Scientist: The target is a bacterial archease domain-containing protein: MGHEIIDELSRADIAFRVRGRDLEDLFRAGAQALISIMLHDPGDIRPSISIAFECRAPDPELLYFDFLQEFIFYKDSERLLLLPERIDIAGSAEGYRLACAAKGEKIDQGRHLFIVDIKAITMHHLSVVKEKGTWSATVVVDV

The starting minibinder is: GLSVDERRKIFMLPNRLEDLAYLAREVKKAFETYLKSGSEKDFERFEKLESMYNALAEAIKESQ

Folding the sequences together gives this model.
């Protein structure tokens, strides 16, 4: 075969799993995974711009979905690549709430080399479970 | 211009509507599976999906 077919040249969904010791650790790993999927070198994001946002949801799956979607939103709407710096999650009888302080920078075409662009977080295979003291999350993203 | 929250709502709505349609199909499939099996596990799966559907539907309604 003279050529290799590259997954990002065909429309394909990407599924990924992350793990964490608590929900904050798990959610951080999820956001870091988004960046690692999109960029050749995730370490090229400089923490020059600060953004804060909040999410509320009745369960951890919908909270994870909304949390991850914020990063795609800022990328597309503000051309801003973010990584979470601080995540605080609280659960109560009324559901879950999350506050995130994130840092990053505007997309720099000379430094930020995209492997693939994630268009959206989806509900497909969306799961957040705790088994034997470890949190695990799965989700499918649309590229 | 639009505020960040307004831009977020506009950005999120098409994806949320697509996901709501997906969950509606999964809820129907999960209920039909339960009716055939009668198992507690299948009923719990149906209840989880229905809960997610209802929560997403409510979030969409509140954002408008």
């Amino acid at each position: 075969m003279g050529h290799e077919i590259i997954d990002e040249l065909s429309r394909a969904d990407i599924a990924f799993r992350v793990r964490g010791r608590d929900l904050e650790d798990l959610f951080r790993a999820g956001a870091q995974a988004l960046i690692s999927i999109m960029l050749h070198d995730p370490g090229d994001i400089r923490p020059s711009i600060s953004i804060a946002f909040e999410c509320r949801a009745p369960d951890p799956e919908l909270l994870y979905f909304d949390f991850l979607q914020e990063f795609i939103f800022y990328k597309d709407s503000e051309r801003l690549l973010l990584l979470p710096e601080r995540i605080d999650i609280a659960g109560s009888a009324e559901g879950y709430r999350l506050a995130c302080a994130a840092k990053g920078e505007k997309i720099d075409q000379g430094r930020h080399l995209f492997i693939v662009d994630i268009k959206a977080i989806t509900m497909h295979h969306l799961s957040v479970v705790k088994e034997k003291g470890t949190w695990s999350a799965t989700v499918v993203v649309d590229v | 211009g639009l505020s960040v929250d307004e831009r977020r709502k506009i950005f999120m709505l098409p994806n949320r509507l697509e996901d709501l349609a997906y969950l509606a199909r999964e809820v129907k499939k999960a209920f039909e599976t339960y009716l055939k099996s009668g198992s507690e596990k299948d009923f719990e799966r149906f209840e989880k999906l229905e809960s997610m559907y209802n929560a997403l539907a409510e979030a969409i309604k509140e954002s408008q």

Where does it sit?

Colleague: Its two helices lie against the target's helical stretch from Glu61 to Glu78 and the loops carrying Pro58 and Met123. All structures and binding effects here are computed, not measured.

Scientist: The residues I substitute are the binder's, and their partners are the target's. The first trial makes Arg7 to Phe, Asn15 to Arg, Arg16 to Lys and Asp19 to Phe. Arg7 touches Phe73 and pairs with Glu78, Asn15 grazes Gln69 and Ala120, Arg16 pairs with Asp66, and Asp19 hydrogen-bonds to Met123's backbone. How does predicted binding shift, if at all?

Colleague: Downward, with no reliable pose. Phenylalanines cannot supply that salt bridge or hydrogen bond, which may contribute.

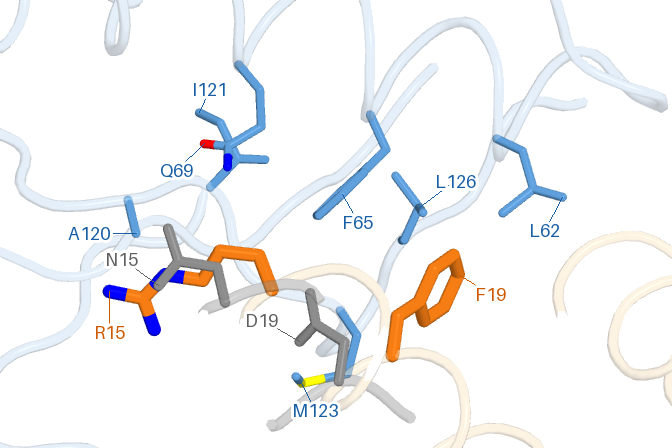
Asp19 to Phe and Asn15 to Arg near target Phe65, Gln69 and Met123, with old side chains gray, new ones orange and target residues blue. In every panel, a dashed line is a polar contact in that particular model; the text goes by what most predictions agree on, which may be fewer bonds.

Scientist: Do Phe11 to Leu and Arg16 to Thr help or hurt? Phe11 lies against Gln69, Ile72 and Phe73, and Arg16 pairs with Asp66.

Colleague: They hurt predicted binding, leaving the pose uncertain. Losing either the ring or the charge could be responsible.

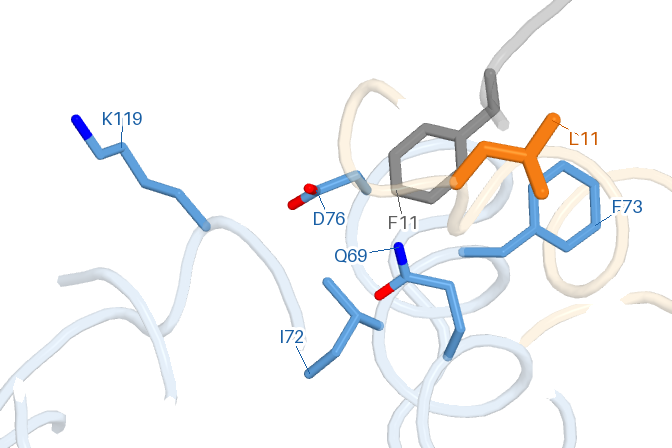
Phe11 to Leu, laid onto the earlier pose, near target Gln69, Ile72 and Phe73.

Scientist: Take Asn15 to Gly and Asp19 to Glu. Asn15 makes little contact, while Asp19 holds Met123. Does this variant bind more tightly?

Colleague: Yes, far more tightly in the prediction, so it becomes the current lead. Gly15 has no steady partner. Glu19 keeps the backbone hydrogen bond and adds packing on Phe65 and Thr122. Its extra reach plausibly helps, though the substitutions aren't separated.

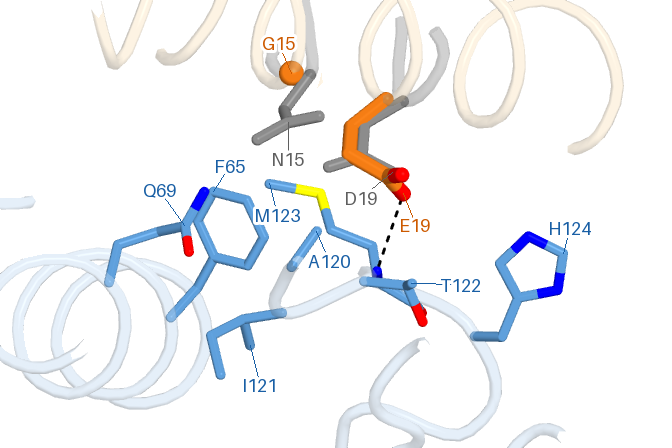
Asp19 to Glu and Asn15 to Gly near target Phe65, Thr122 and Met123.

Scientist: Now Phe11 to Leu alone, where the ring meets Ile72, Phe73 and Asp76. Does the variant lose affinity?

Colleague: Yes, much predicted affinity is lost. Leucine touches Phe73 and Ser77 but leaves Ile72 and Asp76. A broad, flat ring apparently covers this patch better.

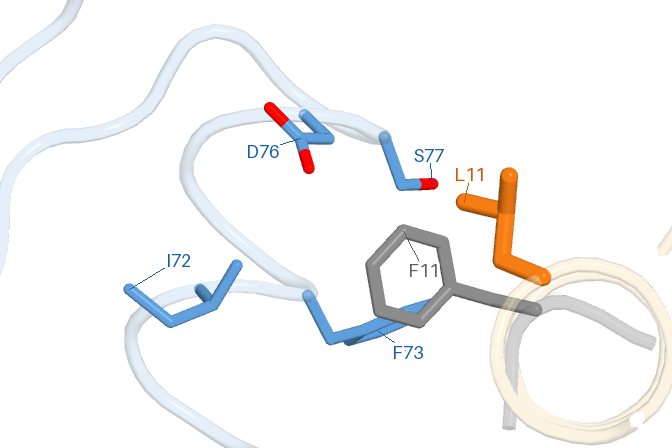
Phe11 to Leu near target Ile72, Phe73, Asp76 and Ser77.

Scientist: Glu19 contacts Phe65, Thr122 and Met123, and Tyr22 contacts Met123 and His124. On the second helix, Met52 touches Leu62 and Ala55 touches Pro58. If we make Glu19 to Phe, Tyr22 to Phe, Met52 to Ser and Ala55 to Lys, do we lose affinity?

Colleague: Yes, predicted affinity falls sharply, and the binder moves. Lys55 reaches Ala93 and Glu94, but Phe19 lacks the backbone hydrogen bond, and Phe22 and Ser52 make little contact. Those losses probably outweigh the gains.

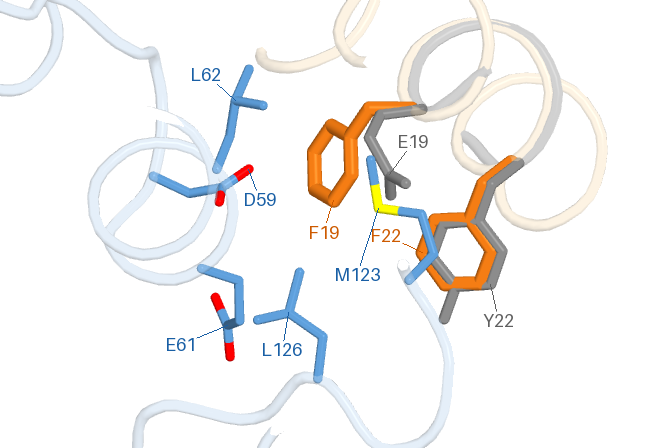
Glu19 to Phe and Tyr22 to Phe near target Asp59, Leu62 and Met123, with the old binder laid onto the new pose.

Scientist: How does binding shift with Gly15 to Asn and Ala59 to Val? Neither old residue has a steady partner.

Colleague: Upward in the prediction, and both carry forward. The restored Asn15 hydrogen-bonds to Ile121's backbone, and the larger Val59 reaches Ala57. Either contact could explain the gain.

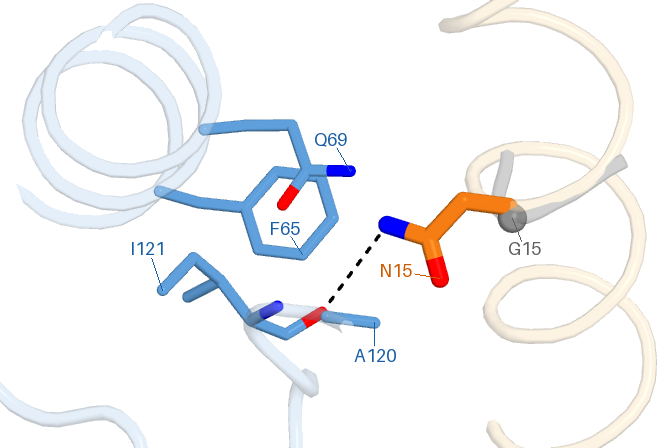
Gly15 to Asn near target Gln69, Ala120 and Ile121.

Scientist: Met52 now rests on Leu126. Does Met52 to Gln help or hurt?

Colleague: It helps predicted binding and joins the current lead. Glutamine hydrogen-bonds to Asp59 and Glu61 while touching Leu62. Similar length with a polar tip seems to suit this acidic edge.

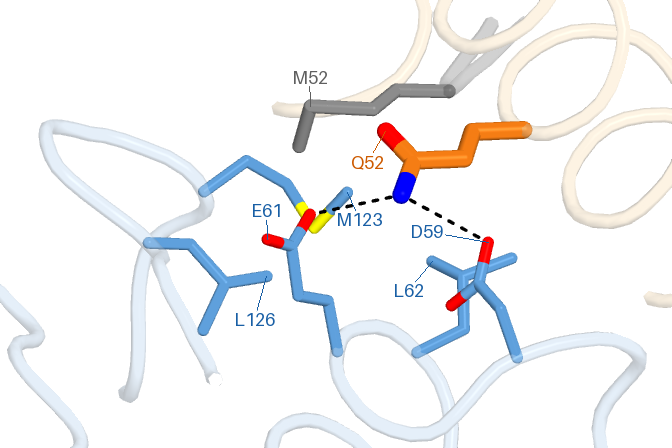
Met52 to Gln near target Asp59, Glu61 and Leu62.

Scientist: Consider Glu19 to Tyr and Tyr22 to Asp, both against the Met123 loop. Does that bind more tightly than the current lead?

Colleague: No, far less tightly, by prediction. Tyr19 packs against Leu62, Phe65, Met123 and Leu126 but loses the backbone hydrogen bond, and Asp22 loses His124. Added bulk apparently doesn't compensate.

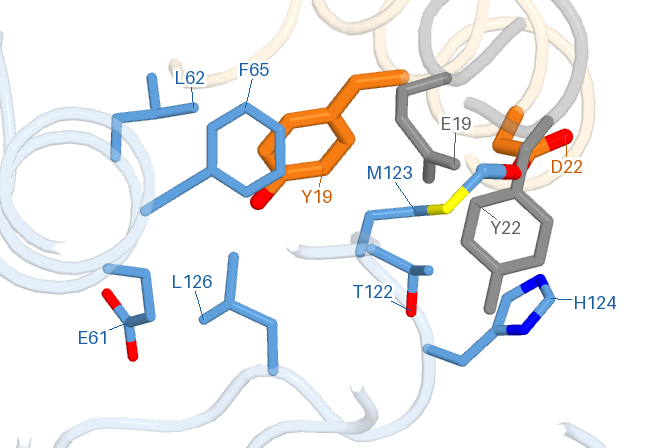
Glu19 to Tyr and Tyr22 to Asp near target Phe65, Met123 and His124.

Scientist: Lys48 pairs with Glu61, and Ala55 sits against Pro58. Does a variant with Lys48 to Glu and Ala55 to Leu lose affinity?

Colleague: Yes, the predicted loss is large, and no dependable pose emerges. Glu48 may repel Glu61, and leucine may crowd Pro58.

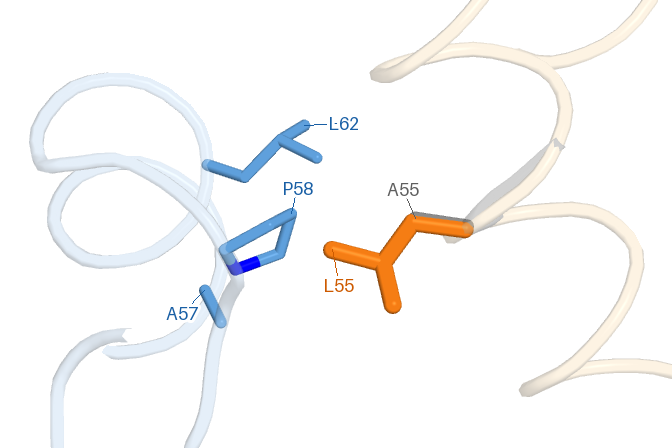
Ala55 to Leu, laid onto the earlier pose, near target Ala57, Pro58 and Leu62.

Scientist: Val4 touches Phe73 and Tyr74. Arg8 touches Phe73, pairs with Glu70 and hydrogen-bonds to Tyr74. Glu19 and Tyr22 hold the Met123 loop. If we make Val4 to Ile, Arg8 to Trp, Glu19 to Ser and Tyr22 to Thr, do we lose affinity?

Colleague: Yes, predicted affinity drops steeply. The binder relocates, bringing Ile4 and Trp8 to Met123, while Ser19 and Thr22 have no steady partners. Removing anchors at both ends of the site likely lets it slip.

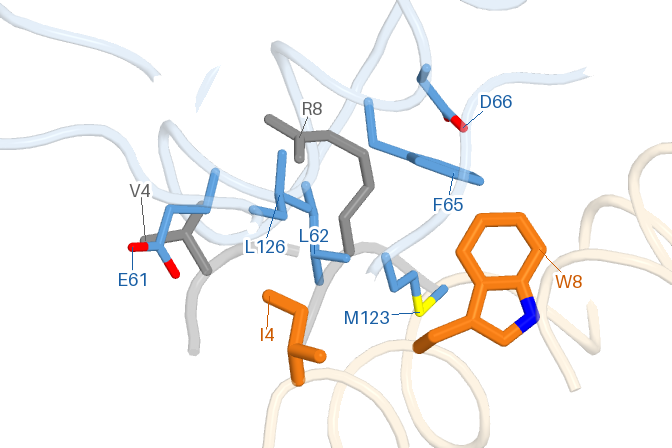
Arg8 to Trp and Val4 to Ile near target Leu62, Phe65 and Met123, with the old binder laid onto the new pose.

Scientist: Next come Phe11 to His, Asn15 to Tyr, Tyr22 to Trp and Leu23 to Phe. Phe11 covers Ile72, Phe73 and Asp76, Asn15 hydrogen-bonds to Gln69 and Ile121, and the other two touch the Met123 loop. How does binding shift?

Colleague: Far downward, as modelled. Trp22 and Phe23 keep their partners, but His11 loses Ile72, and Tyr15 trades its hydrogen bonds for contact with Ala120. I suspect those two changes.

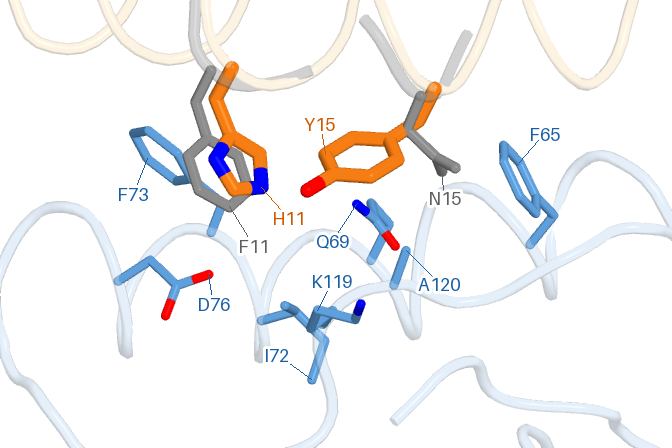
Phe11 to His and Asn15 to Tyr near target Ile72, Phe73 and Ala120.

Scientist: Does Glu19 to Pro, at the contact with Phe65, Thr122 and Met123, help or hurt?

Colleague: It greatly hurts predicted binding, and the pose is unresolved. Proline removes the side-chain hydrogen bond and probably distorts the helix.

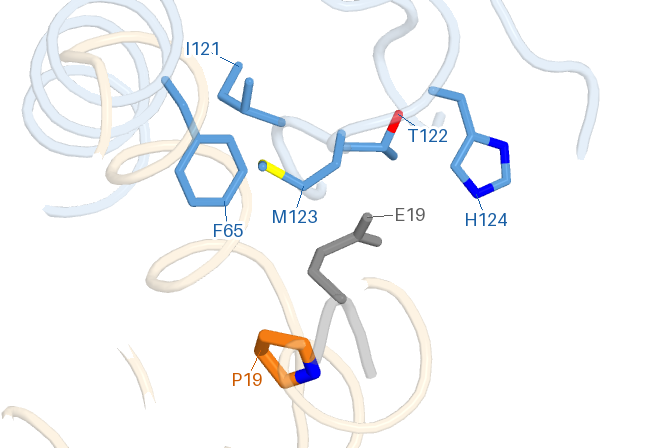
Glu19 to Pro, laid onto the earlier pose, near target Phe65, Thr122 and Met123.

Scientist: Try Arg7 to Asn, Phe11 to Met, Arg16 to Pro and Glu19 to Arg. Arg7 and Phe11 share Phe73, Arg16 now only brushes Asp66 and Gln69, and Glu19 holds Met123. Is binding tighter?

Colleague: No, it's predicted to be much weaker, with no trustworthy placement. Altered anchors and a proline within the helix could each contribute.

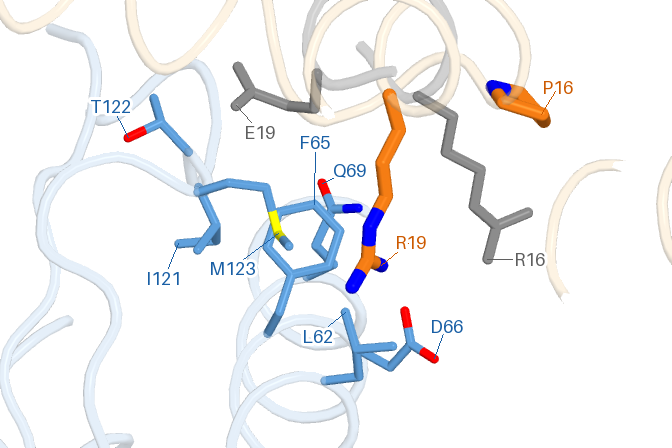
Glu19 to Arg and Arg16 to Pro, laid onto the earlier pose, near target Phe65, Asp66 and Met123.

Scientist: What about Ser3 to Thr, Arg7 to Lys, Glu18 to Lys and Asn54 to Asp? Only Arg7 has steady partners, Phe73 and Glu78. Does this variant lose affinity?

Colleague: No, it gains predicted affinity and becomes the current lead. Lys7 keeps both partners, Thr3 and Asp54 have none, and Lys18 forms a salt bridge with Asp142. That charge match is a plausible cause, though Gln52 also rearranges toward Met123 and Leu126.

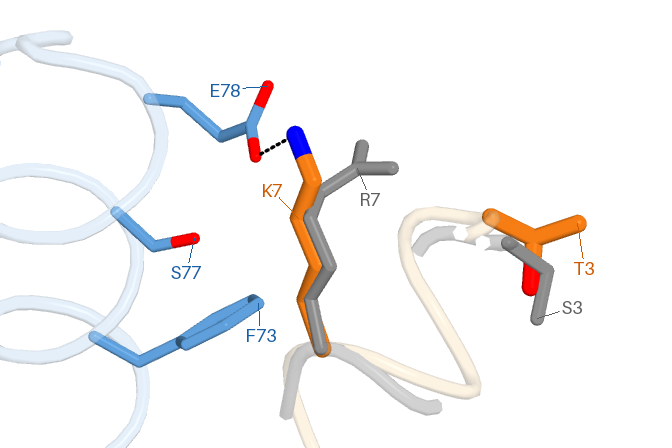
Arg7 to Lys and Ser3 to Thr near target Phe73, Ser77 and Glu78.

Scientist: Phe11 now contacts Gln69, Ile72, Phe73 and Asp76, and Leu56 touches Leu62. If we make Phe11 to Tyr and Leu56 to Asp, do we lose affinity?

Colleague: Yes, predicted affinity falls heavily, without a settled pose. Both add polarity at packed positions, where burying it may be costly.

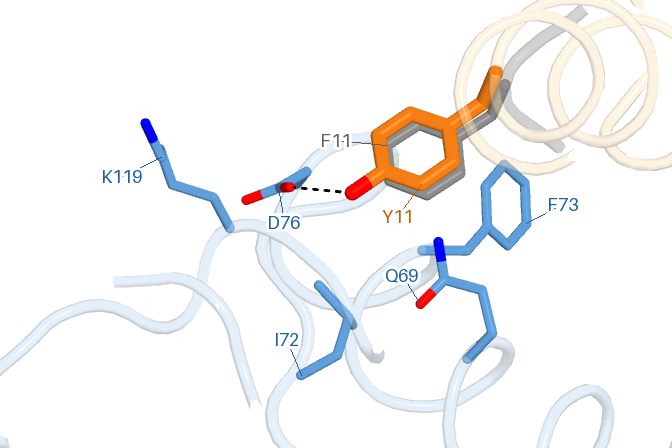
Phe11 to Tyr near target Ile72, Phe73 and Asp76.

Scientist: How does binding shift with Lys7 to Arg, Glu19 to Phe, Tyr22 to Phe and Val59 to Ala? Lys7 pairs with Glu78, Glu19 and Tyr22 hold the Met123 loop, and Val59 touches Ala57 and Leu62.

Colleague: Strongly downward in the prediction. Arg7 keeps the salt bridge, but Phe19 lacks the hydrogen bond, Phe22 loses His124 and Ala59 disengages. Lys18 also leaves Asp142, so several losses probably add up.

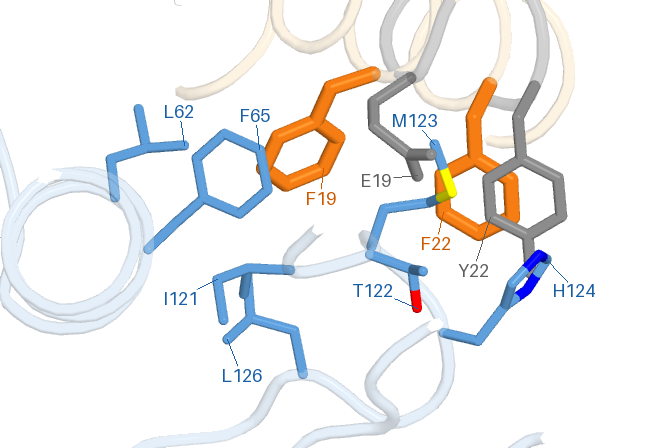
Glu19 to Phe and Tyr22 to Phe near target Phe65, Met123 and His124.

Scientist: Do Arg8 to Lys and Val59 to Asn help or hurt? Arg8 engages Glu70, Phe73 and Tyr74, while Val59 meets Ala57 and Leu62.

Colleague: They hurt predicted binding considerably, leaving no clear pose. Lysine may not reproduce arginine's multiple bonds, and asparagine may suit the nonpolar contact poorly.

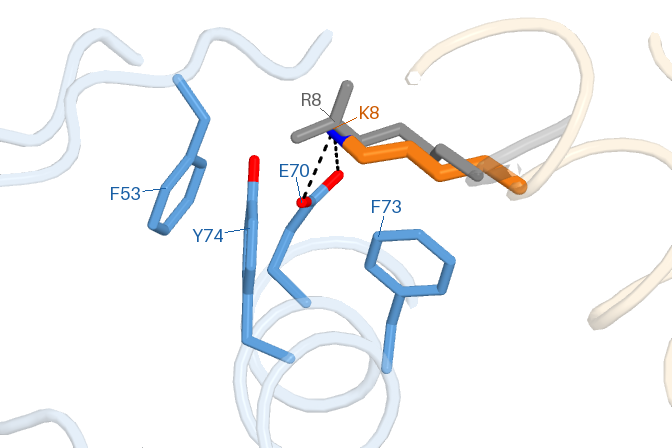
Arg8 to Lys near target Glu70, Phe73 and Tyr74.

Scientist: Take Lys7 to Phe and Glu58 to Phe. Lys7 contacts Phe73 and Glu78, and Glu58 touches target Pro58. Does this bind more tightly than the current lead?

Colleague: No, far less tightly, as computed. The rings still touch Phe73 and Pro58, but the Glu78 salt bridge is gone, the likeliest cost.

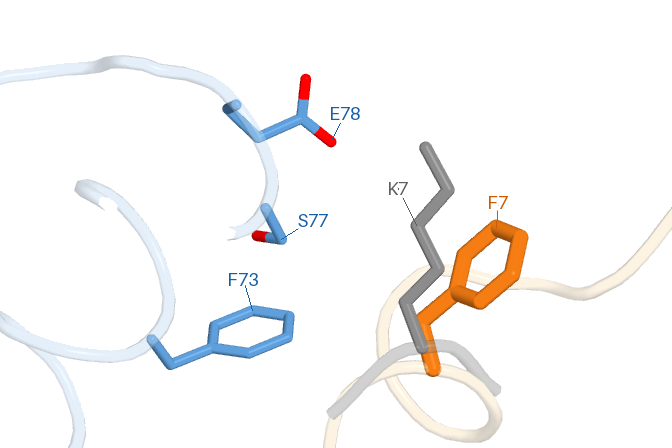
Lys7 to Phe near target Phe73, Ser77 and Glu78.

Scientist: Which design comes out best?

Colleague: The current lead, with a confident modelled interface and far stronger predicted binding than the start. It carries Ser3 to Thr, Arg7 to Lys, Glu18 to Lys, Asp19 to Glu, Met52 to Gln, Asn54 to Asp and Ala59 to Val: GLTVDEKRKIFMLPNRLKELAYLAREVKKAFETYLKSGSEKDFERFEKLESQYDALAEVIKESQ

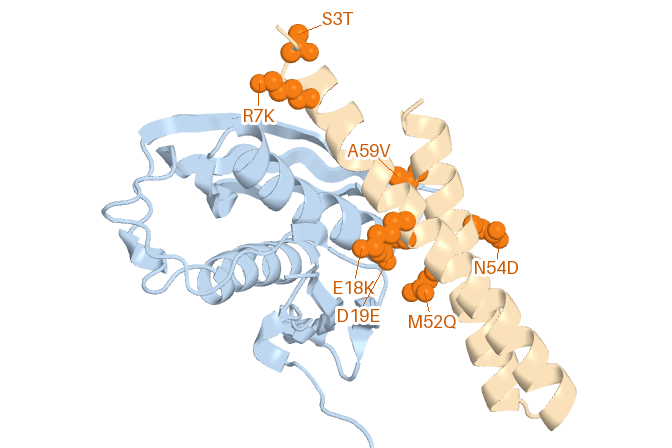
The final complex, with the target pale blue, the binder pale orange and side chains differing from the start as orange spheres.

Scientist: So what does this target want?

Colleague: The predictions favor binder Phe11 against target Ile72 and Phe73, and binder Glu19 reaching the Met123 backbone, with Asn15 and Tyr22 alongside. They favor positive charges at binder positions 7, 8, 16, 18 and 48, facing target Glu78, Glu70, Asp66, Asp142 and Glu61. On the second helix, they favor polar Gln52 by target Glu61, and nonpolar Ala55, Leu56 and Val59 around target Leu62.

They disfavor leucine at 11, proline at 19, and variants that trade salt bridges or hydrogen bonds for aromatic bulk. The single substitutions at 11, 19 and 52 give the firmest evidence; the rest is inferred from contacts and combined changes.